# Antibody substitutions against a DUF1330 domain protein

The target is a DUF1330 domain-containing protein from Alphaproteobacteria.

Target sequence: MAKGYMVVHLNVTDPEQFERYREKVPATIAKYGGRYLVRGGAMETMEGDELPPRTVMLEFDSVEQAKAWYTSPEYQEIIGLRLGASTGQAQIVEGID

Starting antibody Fv, numbered sequentially along each chain: VH: EVQLQQSGAELVRPGALVKLSCKASGFTVKYYEIHWVKQRPEQGLELIGWINLSKGKLIYDPKFQDKASITADTSSNTAYLQLSSLTSEDTAVYYCARGVLSNIDYWGQGTTLTVSS VL: DIKMTQSPSSMSASLGESVTITCKASRDIRAALSWYQQKPWKSPKTLIYYAKYLMDGVPSRFSGSGSGQDYSLTISSLESDDTATYYCLQGYSNPYTFGSGTKLELK

In silico complex, binder last:
Amino acid sequence: MAKGYMVVHLNVTDPEQFERYREKVPATIAKYGGRYLVRGGAMETMEGDELPPRTVMLEFDSVEQAKAWYTSPEYQEIIGLRLGASTGQAQIVEGID
Amino acid sequence: EVQLQQSGAELVRPGALVKLSCKASGFTVKYYEIHWVKQRPEQGLELIGWINLSKGKLIYDPKFQDKASITADTSSNTAYLQLSSLTSEDTAVYYCARGVLSNIDYWGQGTTLTVSS
Amino acid sequence: DIKMTQSPSSMSASLGESVTITCKASRDIRAALSWYQQKPWKSPKTLIYYAKYLMDGVPSRFSGSGSGQDYSLTISSLESDDTATYYCLQGYSNPYTFGSGTKLELK
């Protein structure tokens, strides 16, 4: 079964509030079987317009599991901390077999 | 606490236009799907359409494409449903509801619209 | 586009019994299915998201299952508070569509 990936590019606009989000989010990810592949590592723009400077990549056992995490009461309770403290883009992407 | 507060009951004449409101609290409307759902008396639920401002998406069920106009205003944190050319078939309760990846998690209390001559 | 066939349209059952409501999609919806409970004159309440996950505060006697085109909601140990109409919703492909509903009454 193909894995599910959450790929996020963020510009942090309120570091103090964002840190409160960072402290809480790992438990929600773990509950749904997710793991970090990238958590704010250094990045270099290879082509095109620069993306927001913070990249996060999560791996779940499936797209369905990633979506269940995102929609969960646990994650939705804290997502406002991220949405209010950053701008950017996020996608759920299906992996290969 | 997530809440969706809908505007009050409406009694209107055929051919009129009405605009229903749905004020959100406890979340920022811009980042969520706001669904509008119609329920005629003793009938099932019909999804009219939904809007997500952050994704730039506005989707209608084709049967409502020429009847309904869905908008949202970030400054007031409010979504709207406008219904035009009203007939008795538009007599129903209209719900707004918050969605996350097409799963509705919170519902407004509903607005009763009565269209009568 | 996607037709949701919900059955039965109505049912009667006794306290303590177990009942199952089904929804069949006309195409694979990849578990993008949710279940709602609506009591008379009330707005709907969300029970289950993504086919099998319970919303906070929903009793464990409610359960969801299914994959592909076939989904079900099971209510075990029925209580009087379960008298309601139940709906499924597919959220896989626009326009998103509800099932026609199942009215559950206790004898």

Every structure and binding outcome here is a computer prediction, with nothing measured in the lab.

Candidate 1. What happens when the starting design takes heavy-chain T28D and light-chain Y49F? Prediction: affinity rises. Light-chain Tyr49, a framework residue, hydrogen-bonds to target Tyr32 and rests against Ser72 and Pro73. Phenylalanine gives up that bond, keeps the packing and adds target Ala68, so this patch may suit a plain aromatic ring. Heavy-chain position 28 has no lasting contact either way, but the two effects cannot be separated. This candidate becomes the parent, the design on which further substitutions are made.

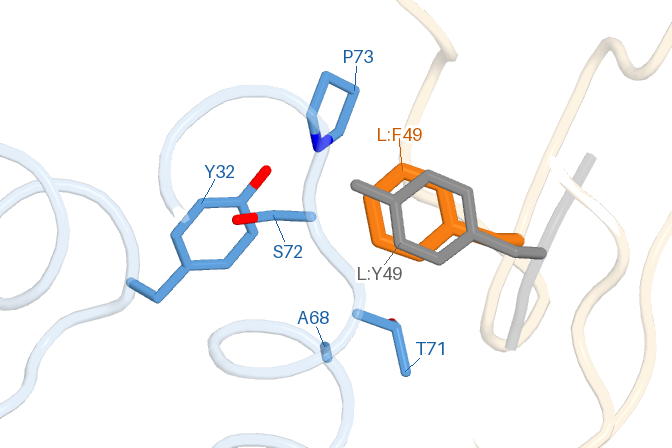
Light-chain Y49F, with the old side chain in gray, the new one in orange, and target Tyr32, Ala68, Thr71, Ser72 and Pro73 in blue. These views use one predicted model apiece and draw its polar contacts as dashes; the text goes by what most predictions agree on, which may be fewer bonds.

Candidate 2. How does the parent respond to heavy-chain L101M with light-chain F49M? Prediction: binding is much worse. In CDR-H3, Met101 keeps leucine's contacts with target Lys67, Tyr70 and Thr71 and also reaches Ile92. Light-chain Met49 holds target Ser72 and gains Thr71, but loses Ala68 and Pro73. Trading a flat ring for a flexible chain could be the cost, though either methionine may contribute.

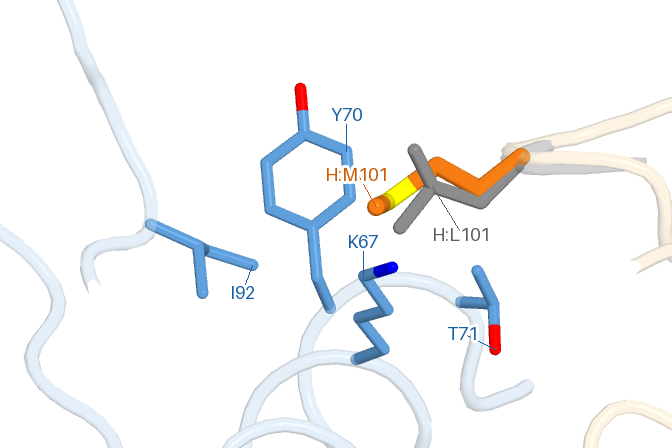
Heavy-chain L101M beside target Lys67, Tyr70, Thr71 and Ile92.

Candidate 3. What about heavy-chain Y31H together with light-chain Y53D? Prediction: the pair strongly destabilizes the complex. In the parent, heavy-chain Tyr31 of CDR-H1 leans on target Leu83, while light-chain Tyr53 of CDR-L2 covers target Tyr32 and Ala68. The candidate has no reliable bound structure, so its contacts are unknown. Both replacements are smaller and more polar, plausibly a poor match for these largely nonpolar partners.

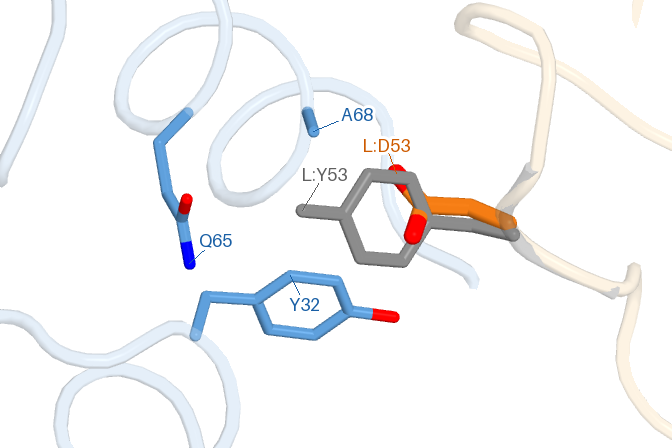
Light-chain Y53D placed on the parent's pose, near target Tyr32, Gln65 and Ala68.

Candidate 4. What do light-chain R30N and Y53W do? Prediction: affinity falls sharply. Light-chain Arg30, in CDR-L1, forms salt bridges with target Glu64 and Glu94, which neutral asparagine cannot reproduce. Tryptophan keeps position 53 aromatic but needs more room against target Tyr32 and Ala68. With no dependable pose to inspect, lost charge and added bulk are both possible causes.

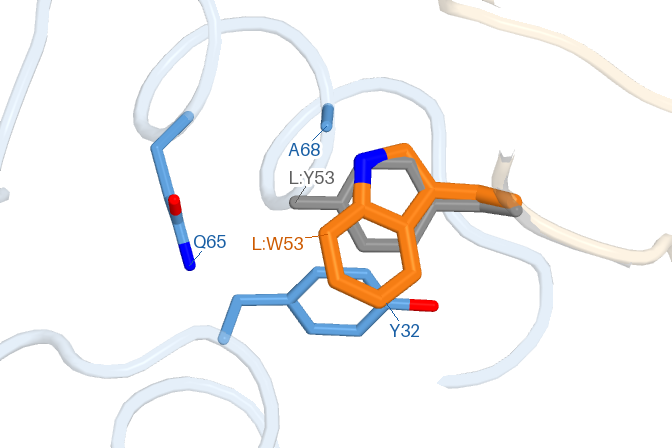
Light-chain Y53W overlaid on the parent's pose, with target Tyr32, Gln65 and Ala68.

Candidate 5. What is the effect of heavy-chain V100S alone? Prediction: it is deleterious. Val100, in CDR-H3, sits against target Tyr70, Thr71 and Gln76, and serine keeps only Gln76. Other contacts move too. Heavy-chain Tyr32 switches its hydrogen bond to the backbone of target Gln76, heavy-chain Leu101 loses target Lys67, and light-chain Arg30 loses its packing against target Glu64. Heavy-chain Tyr31 picks up target Gly80 and Gly84, which apparently does not replace valine's nonpolar packing.

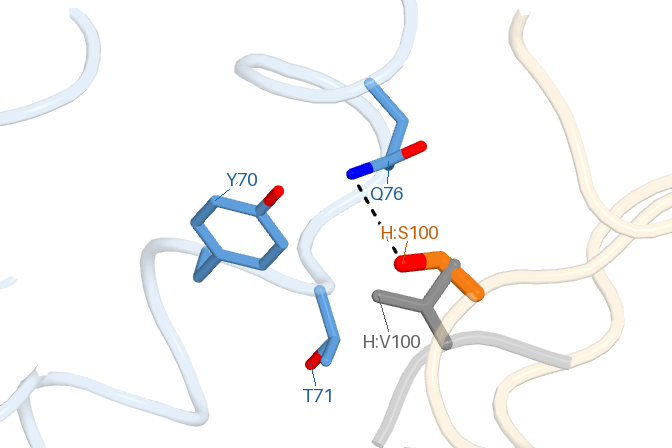
Heavy-chain V100S with target Tyr70, Thr71 and Gln76.

Candidate 6. How does the design fare with two lysines, heavy-chain Y32K and light-chain Y50K? Prediction: it binds far worse. Heavy-chain Tyr32 both touches and hydrogen-bonds to target Gln76, and light-chain Tyr50 lies against target Lys67 and Ala68. No convincing complex emerges. Two rings are gone, and a positive charge beside target Lys67 may add repulsion.

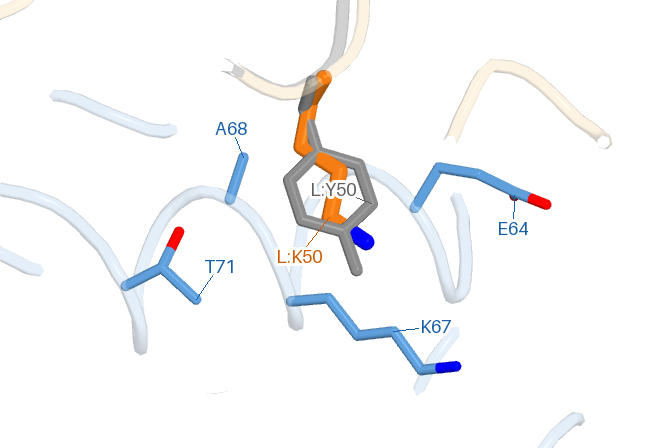
Light-chain Y50K set on the parent's pose, beside target Glu64, Lys67, Ala68 and Thr71.

Candidate 7. What follows from light-chain F49W? Prediction: the complex is greatly destabilized. Tryptophan retains target Ser72 and Pro73 and adds a hydrogen bond to Thr71, while light-chain Tyr53 gains one to target Gln65. However, light-chain positions 49 and 50 both lose target Ala68, and heavy-chain Leu101 loses target Tyr70. The larger ring seems to disturb its neighbors' packing by more than the new bonds repay.

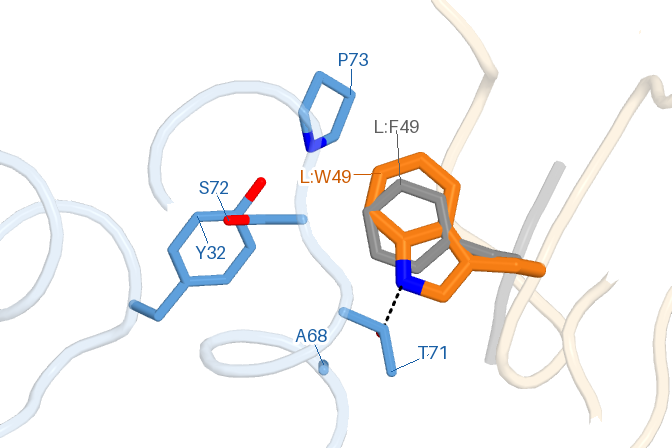
Light-chain F49W among target Tyr32, Ala68, Thr71, Ser72 and Pro73.

Candidate 8. What does light-chain Y50F do? Prediction: the substitution is beneficial. Phenylalanine keeps tyrosine's contacts with target Lys67 and Ala68 and adds Thr71. Light-chain Phe49 and heavy-chain Asn103 also gain that threonine, although heavy-chain Leu101 lets go of it. The hydroxyl had no hydrogen bond to the target, and removing it may let this helix settle more closely against the antibody. Y50F is carried forward in the new parent.

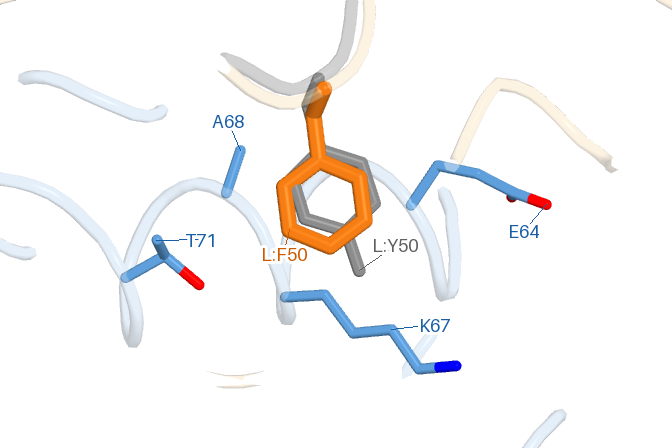
Light-chain Y50F with target Glu64, Lys67, Ala68 and Thr71.

Candidate 9. What comes of heavy-chain V29I plus light-chain K52E? Prediction: affinity drops steeply, and the antibody has no well-defined placement on the target. Neither heavy-chain Val29 nor light-chain Lys52 touches the target consistently in the parent, so the contacts do not explain this result. One substitution adds a little bulk in CDR-H1 and the other reverses a charge in CDR-L2, and either might act indirectly.

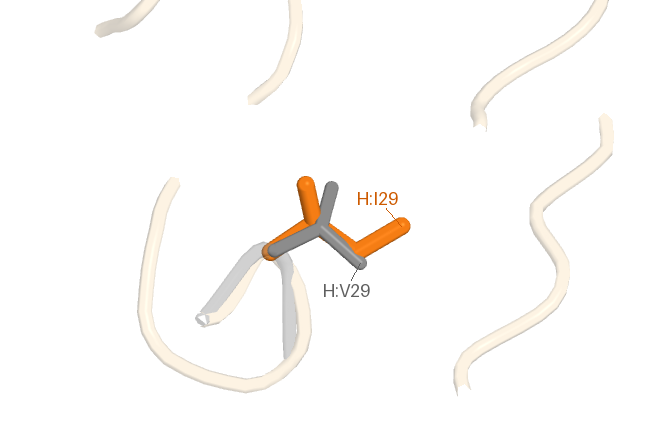
Heavy-chain V29I laid onto the parent's pose, with no target residue close enough to draw.

Candidate 10. What is the result of heavy-chain Y32F? Prediction: binding is much weaker, with no trustworthy pose. The only change is the loss of the hydroxyl from a tyrosine that hydrogen-bonds to target Gln76, which suggests that this bond matters. The same chemical step helps at light-chain position 50, where the hydroxyl has no such partner.

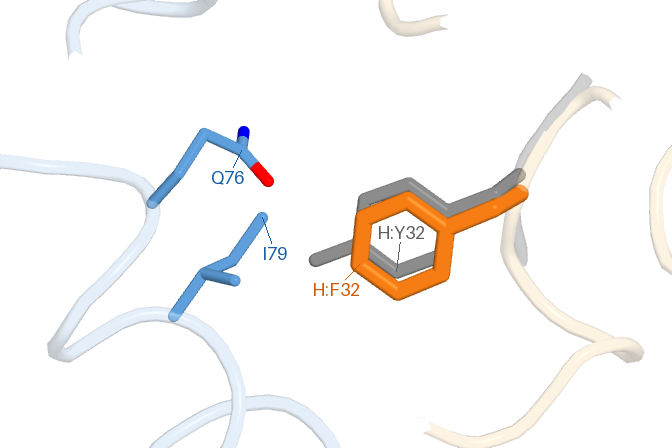
Heavy-chain Y32F near target Gln76 and Ile79.

Candidate 11. How does light-chain K52E behave by itself? Prediction: it is strongly deleterious, again without a settled binding mode. The charge reversal is therefore enough to produce a loss like that of candidate 9, and heavy-chain V29I need not be responsible. Since light-chain Lys52 has no persistent target contact, the cause remains unclear.

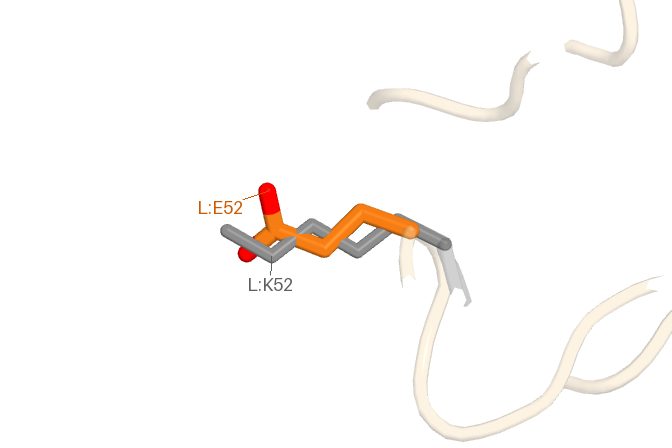
Light-chain K52E, with no target residue within drawing range.

Candidate 12. And if light-chain K52E is combined with heavy-chain S102G? Prediction: the pair stabilizes the complex relative to the parent. Neither position makes steady contact with the target, before or after. Because K52E alone is so damaging on the same parent, the glycine accounts for the turnaround, perhaps by giving the CDR-H3 backbone freedom between Leu101 and Asn103. S102G is not tested alone, so whether the glutamate helps or is merely tolerated is unknown. Both substitutions pass into the new parent.

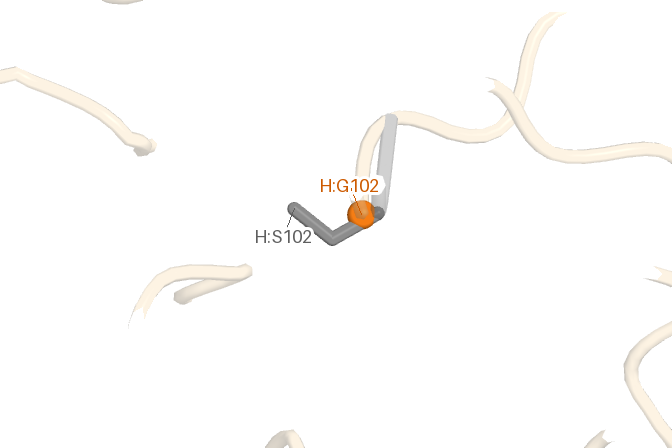
Heavy-chain S102G, with no target residue near enough to show.

Candidate 13. How does heavy-chain L101N compare with this parent? Prediction: affinity falls a long way, and no credible bound arrangement remains. Leucine nestles against target Lys67 and Tyr70. Asparagine is similar in shape but polar, so the likely lesson is that the lysine's hydrocarbon stem and the tyrosine's ring need a hydrophobic partner.

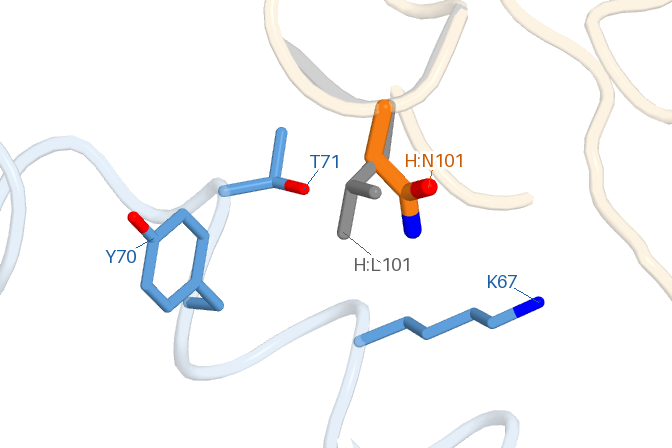
Heavy-chain L101N superimposed on the parent's pose, with target Lys67, Tyr70 and Thr71.

Candidate 14. What happens with light-chain R30L and F50Y? Prediction: the candidate binds much worse, and its pose is too uncertain to read. Leucine cannot make arginine's salt bridges to target Glu64 and Glu94. Tyrosine returns a hydroxyl to the ring lying against target Lys67, Ala68 and Thr71, undoing the substitution from candidate 8. Both could plausibly hurt, in unknown proportions.

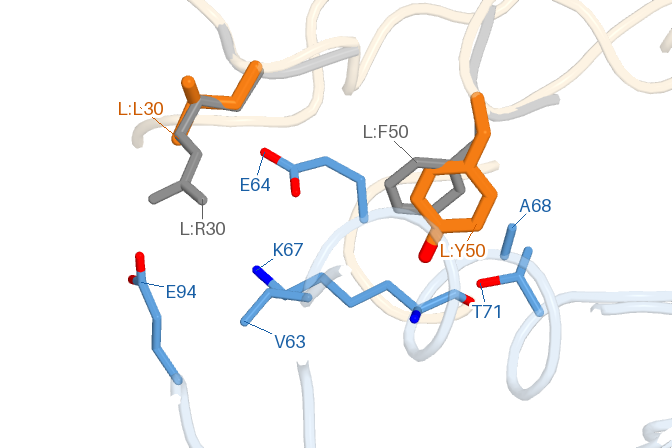
Light-chain F50Y and R30L placed on the parent's pose, with target Val63, Glu64, Lys67, Ala68, Thr71 and Glu94.

Candidate 15. What does heavy-chain Y31R bring? Prediction: a large loss of affinity, with no reliable docking position. Tyr31 has just one steady partner, target Leu83, yet replacing it is costly. A flexible, charged arginine is probably a poor stand-in for a broad ring against leucine. The histidine in candidate 3 fits this reading, though it comes with a second substitution.

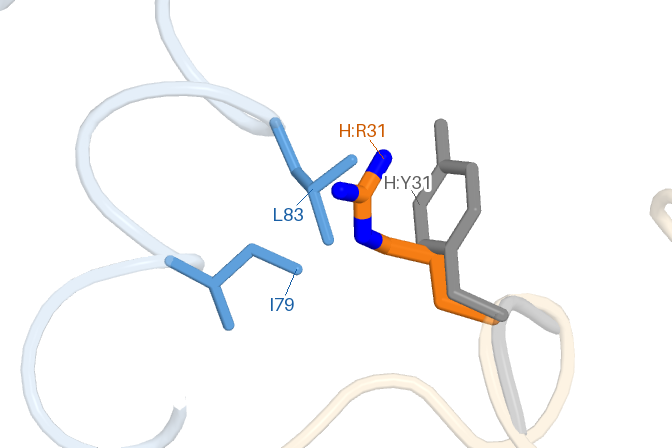
Heavy-chain Y31R overlaid on the parent's pose, near target Ile79 and Leu83.

Candidate 16. How do heavy-chain Y32M and light-chain R30Y work together? Prediction: they severely destabilize the complex. Methionine lacks the hydroxyl that heavy-chain Tyr32 offers target Gln76, and tyrosine lacks the charge that light-chain Arg30 offers target Glu64 and Glu94. No clear pose is found. The Y32F result suggests that the heavy-chain change could be enough, so this says little about position 30.

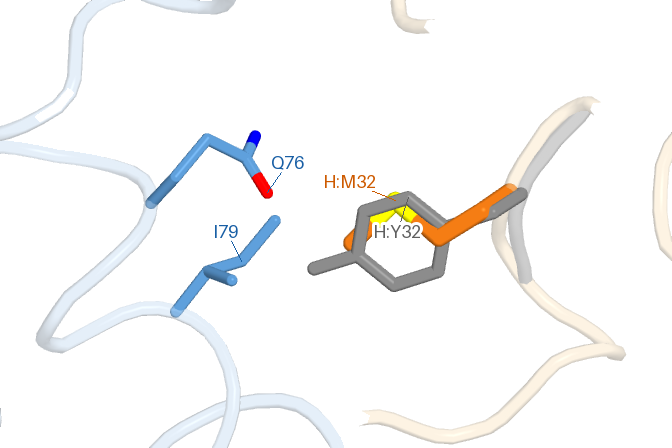
Heavy-chain Y32M set on the parent's pose, beside target Gln76 and Ile79.

Candidate 17. What about heavy-chain Y32Q? Prediction: it is highly deleterious. Glutamine still hydrogen-bonds to target Gln76, but the packing against that residue disappears and the antibody shifts on the target. Phenylalanine offers the ring without the bond, and glutamine the bond without the ring. Together they suggest that this position needs both.

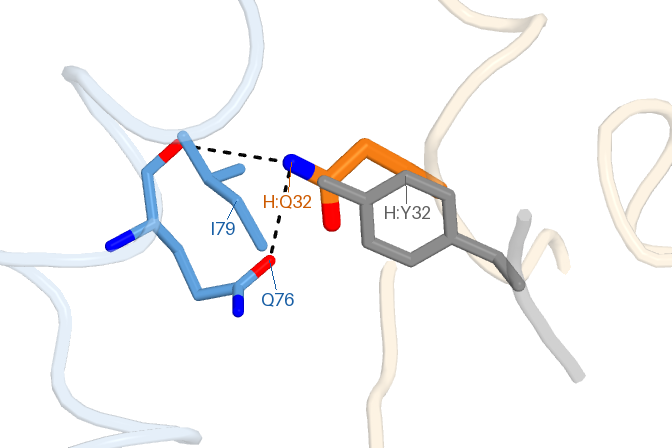
Heavy-chain Y32Q with target Gln76 and Ile79.

Candidate 18. What is the effect of light-chain R30N with F49Y? Prediction: binding is worse. Asn30 still touches target Glu64, but both salt bridges are gone. Tyr49 regains its hydrogen bond to target Tyr32 and keeps Thr71, Ser72 and Pro73, while losing Ala68. Either loss could explain the decline. A pose survives here with R30N, hinting that Y53W contributes to the larger drop in candidate 4, although the parents differ.

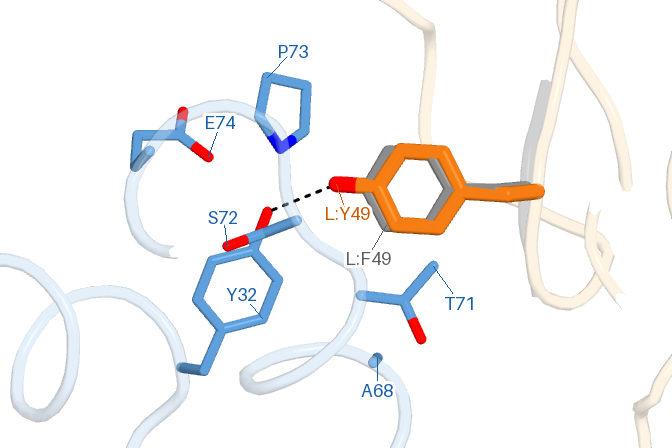
Light-chain F49Y among target Tyr32, Ala68, Thr71, Ser72, Pro73 and Glu74.

The best design overall is candidate 12, which carries heavy-chain T28D and S102G and light-chain Y49F, Y50F and K52E. It has a confidently modelled interface and is predicted to bind far better than the starting antibody.

Final sequence: VH: EVQLQQSGAELVRPGALVKLSCKASGFDVKYYEIHWVKQRPEQGLELIGWINLSKGKLIYDPKFQDKASITADTSSNTAYLQLSSLTSEDTAVYYCARGVLGNIDYWGQGTTLTVSS VL: DIKMTQSPSSMSASLGESVTITCKASRDIRAALSWYQQKPWKSPKTLIFFAEYLMDGVPSRFSGSGSGQDYSLTISSLESDDTATYYCLQGYSNPYTFGSGTKLELK

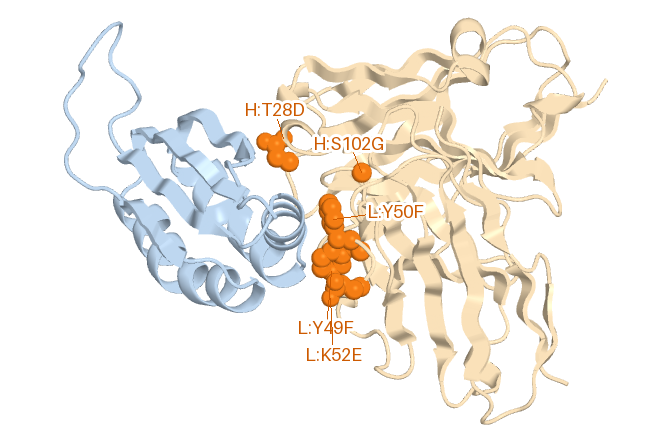
The whole final complex, with the target in pale blue, the antibody in pale orange and the side chains that differ from the start as orange spheres.

So what does this target want from a binder? The predictions favor close, mostly nonpolar packing along target Lys67 to Pro73. That means phenylalanine at light-chain positions 49 and 50, and the hydrophobic heavy-chain Val100 and Leu101, with heavy-chain Asn103 also touching target Thr71. Light-chain Met55 and Asp56 meet target Pro73, although the aspartate sits near the like-charged Glu74 and is never varied.

Around this core, the predictions favor heavy-chain Tyr31 against target Leu83, and heavy-chain Tyr32 with both its ring and its hydroxyl at target Gln76. They also support keeping light-chain Arg30 for target Glu64 and Glu94, and light-chain Tyr53 over target Tyr32 and Ala68, though neither is ever changed alone.

They disfavor polar replacements at heavy-chain positions 100 and 101, arginine at heavy-chain 31, tryptophan at light-chain 49, and new hydrogen bonds bought at the expense of packing. Positions without direct contact need care too: light-chain Glu52 is favored only alongside heavy-chain Gly102.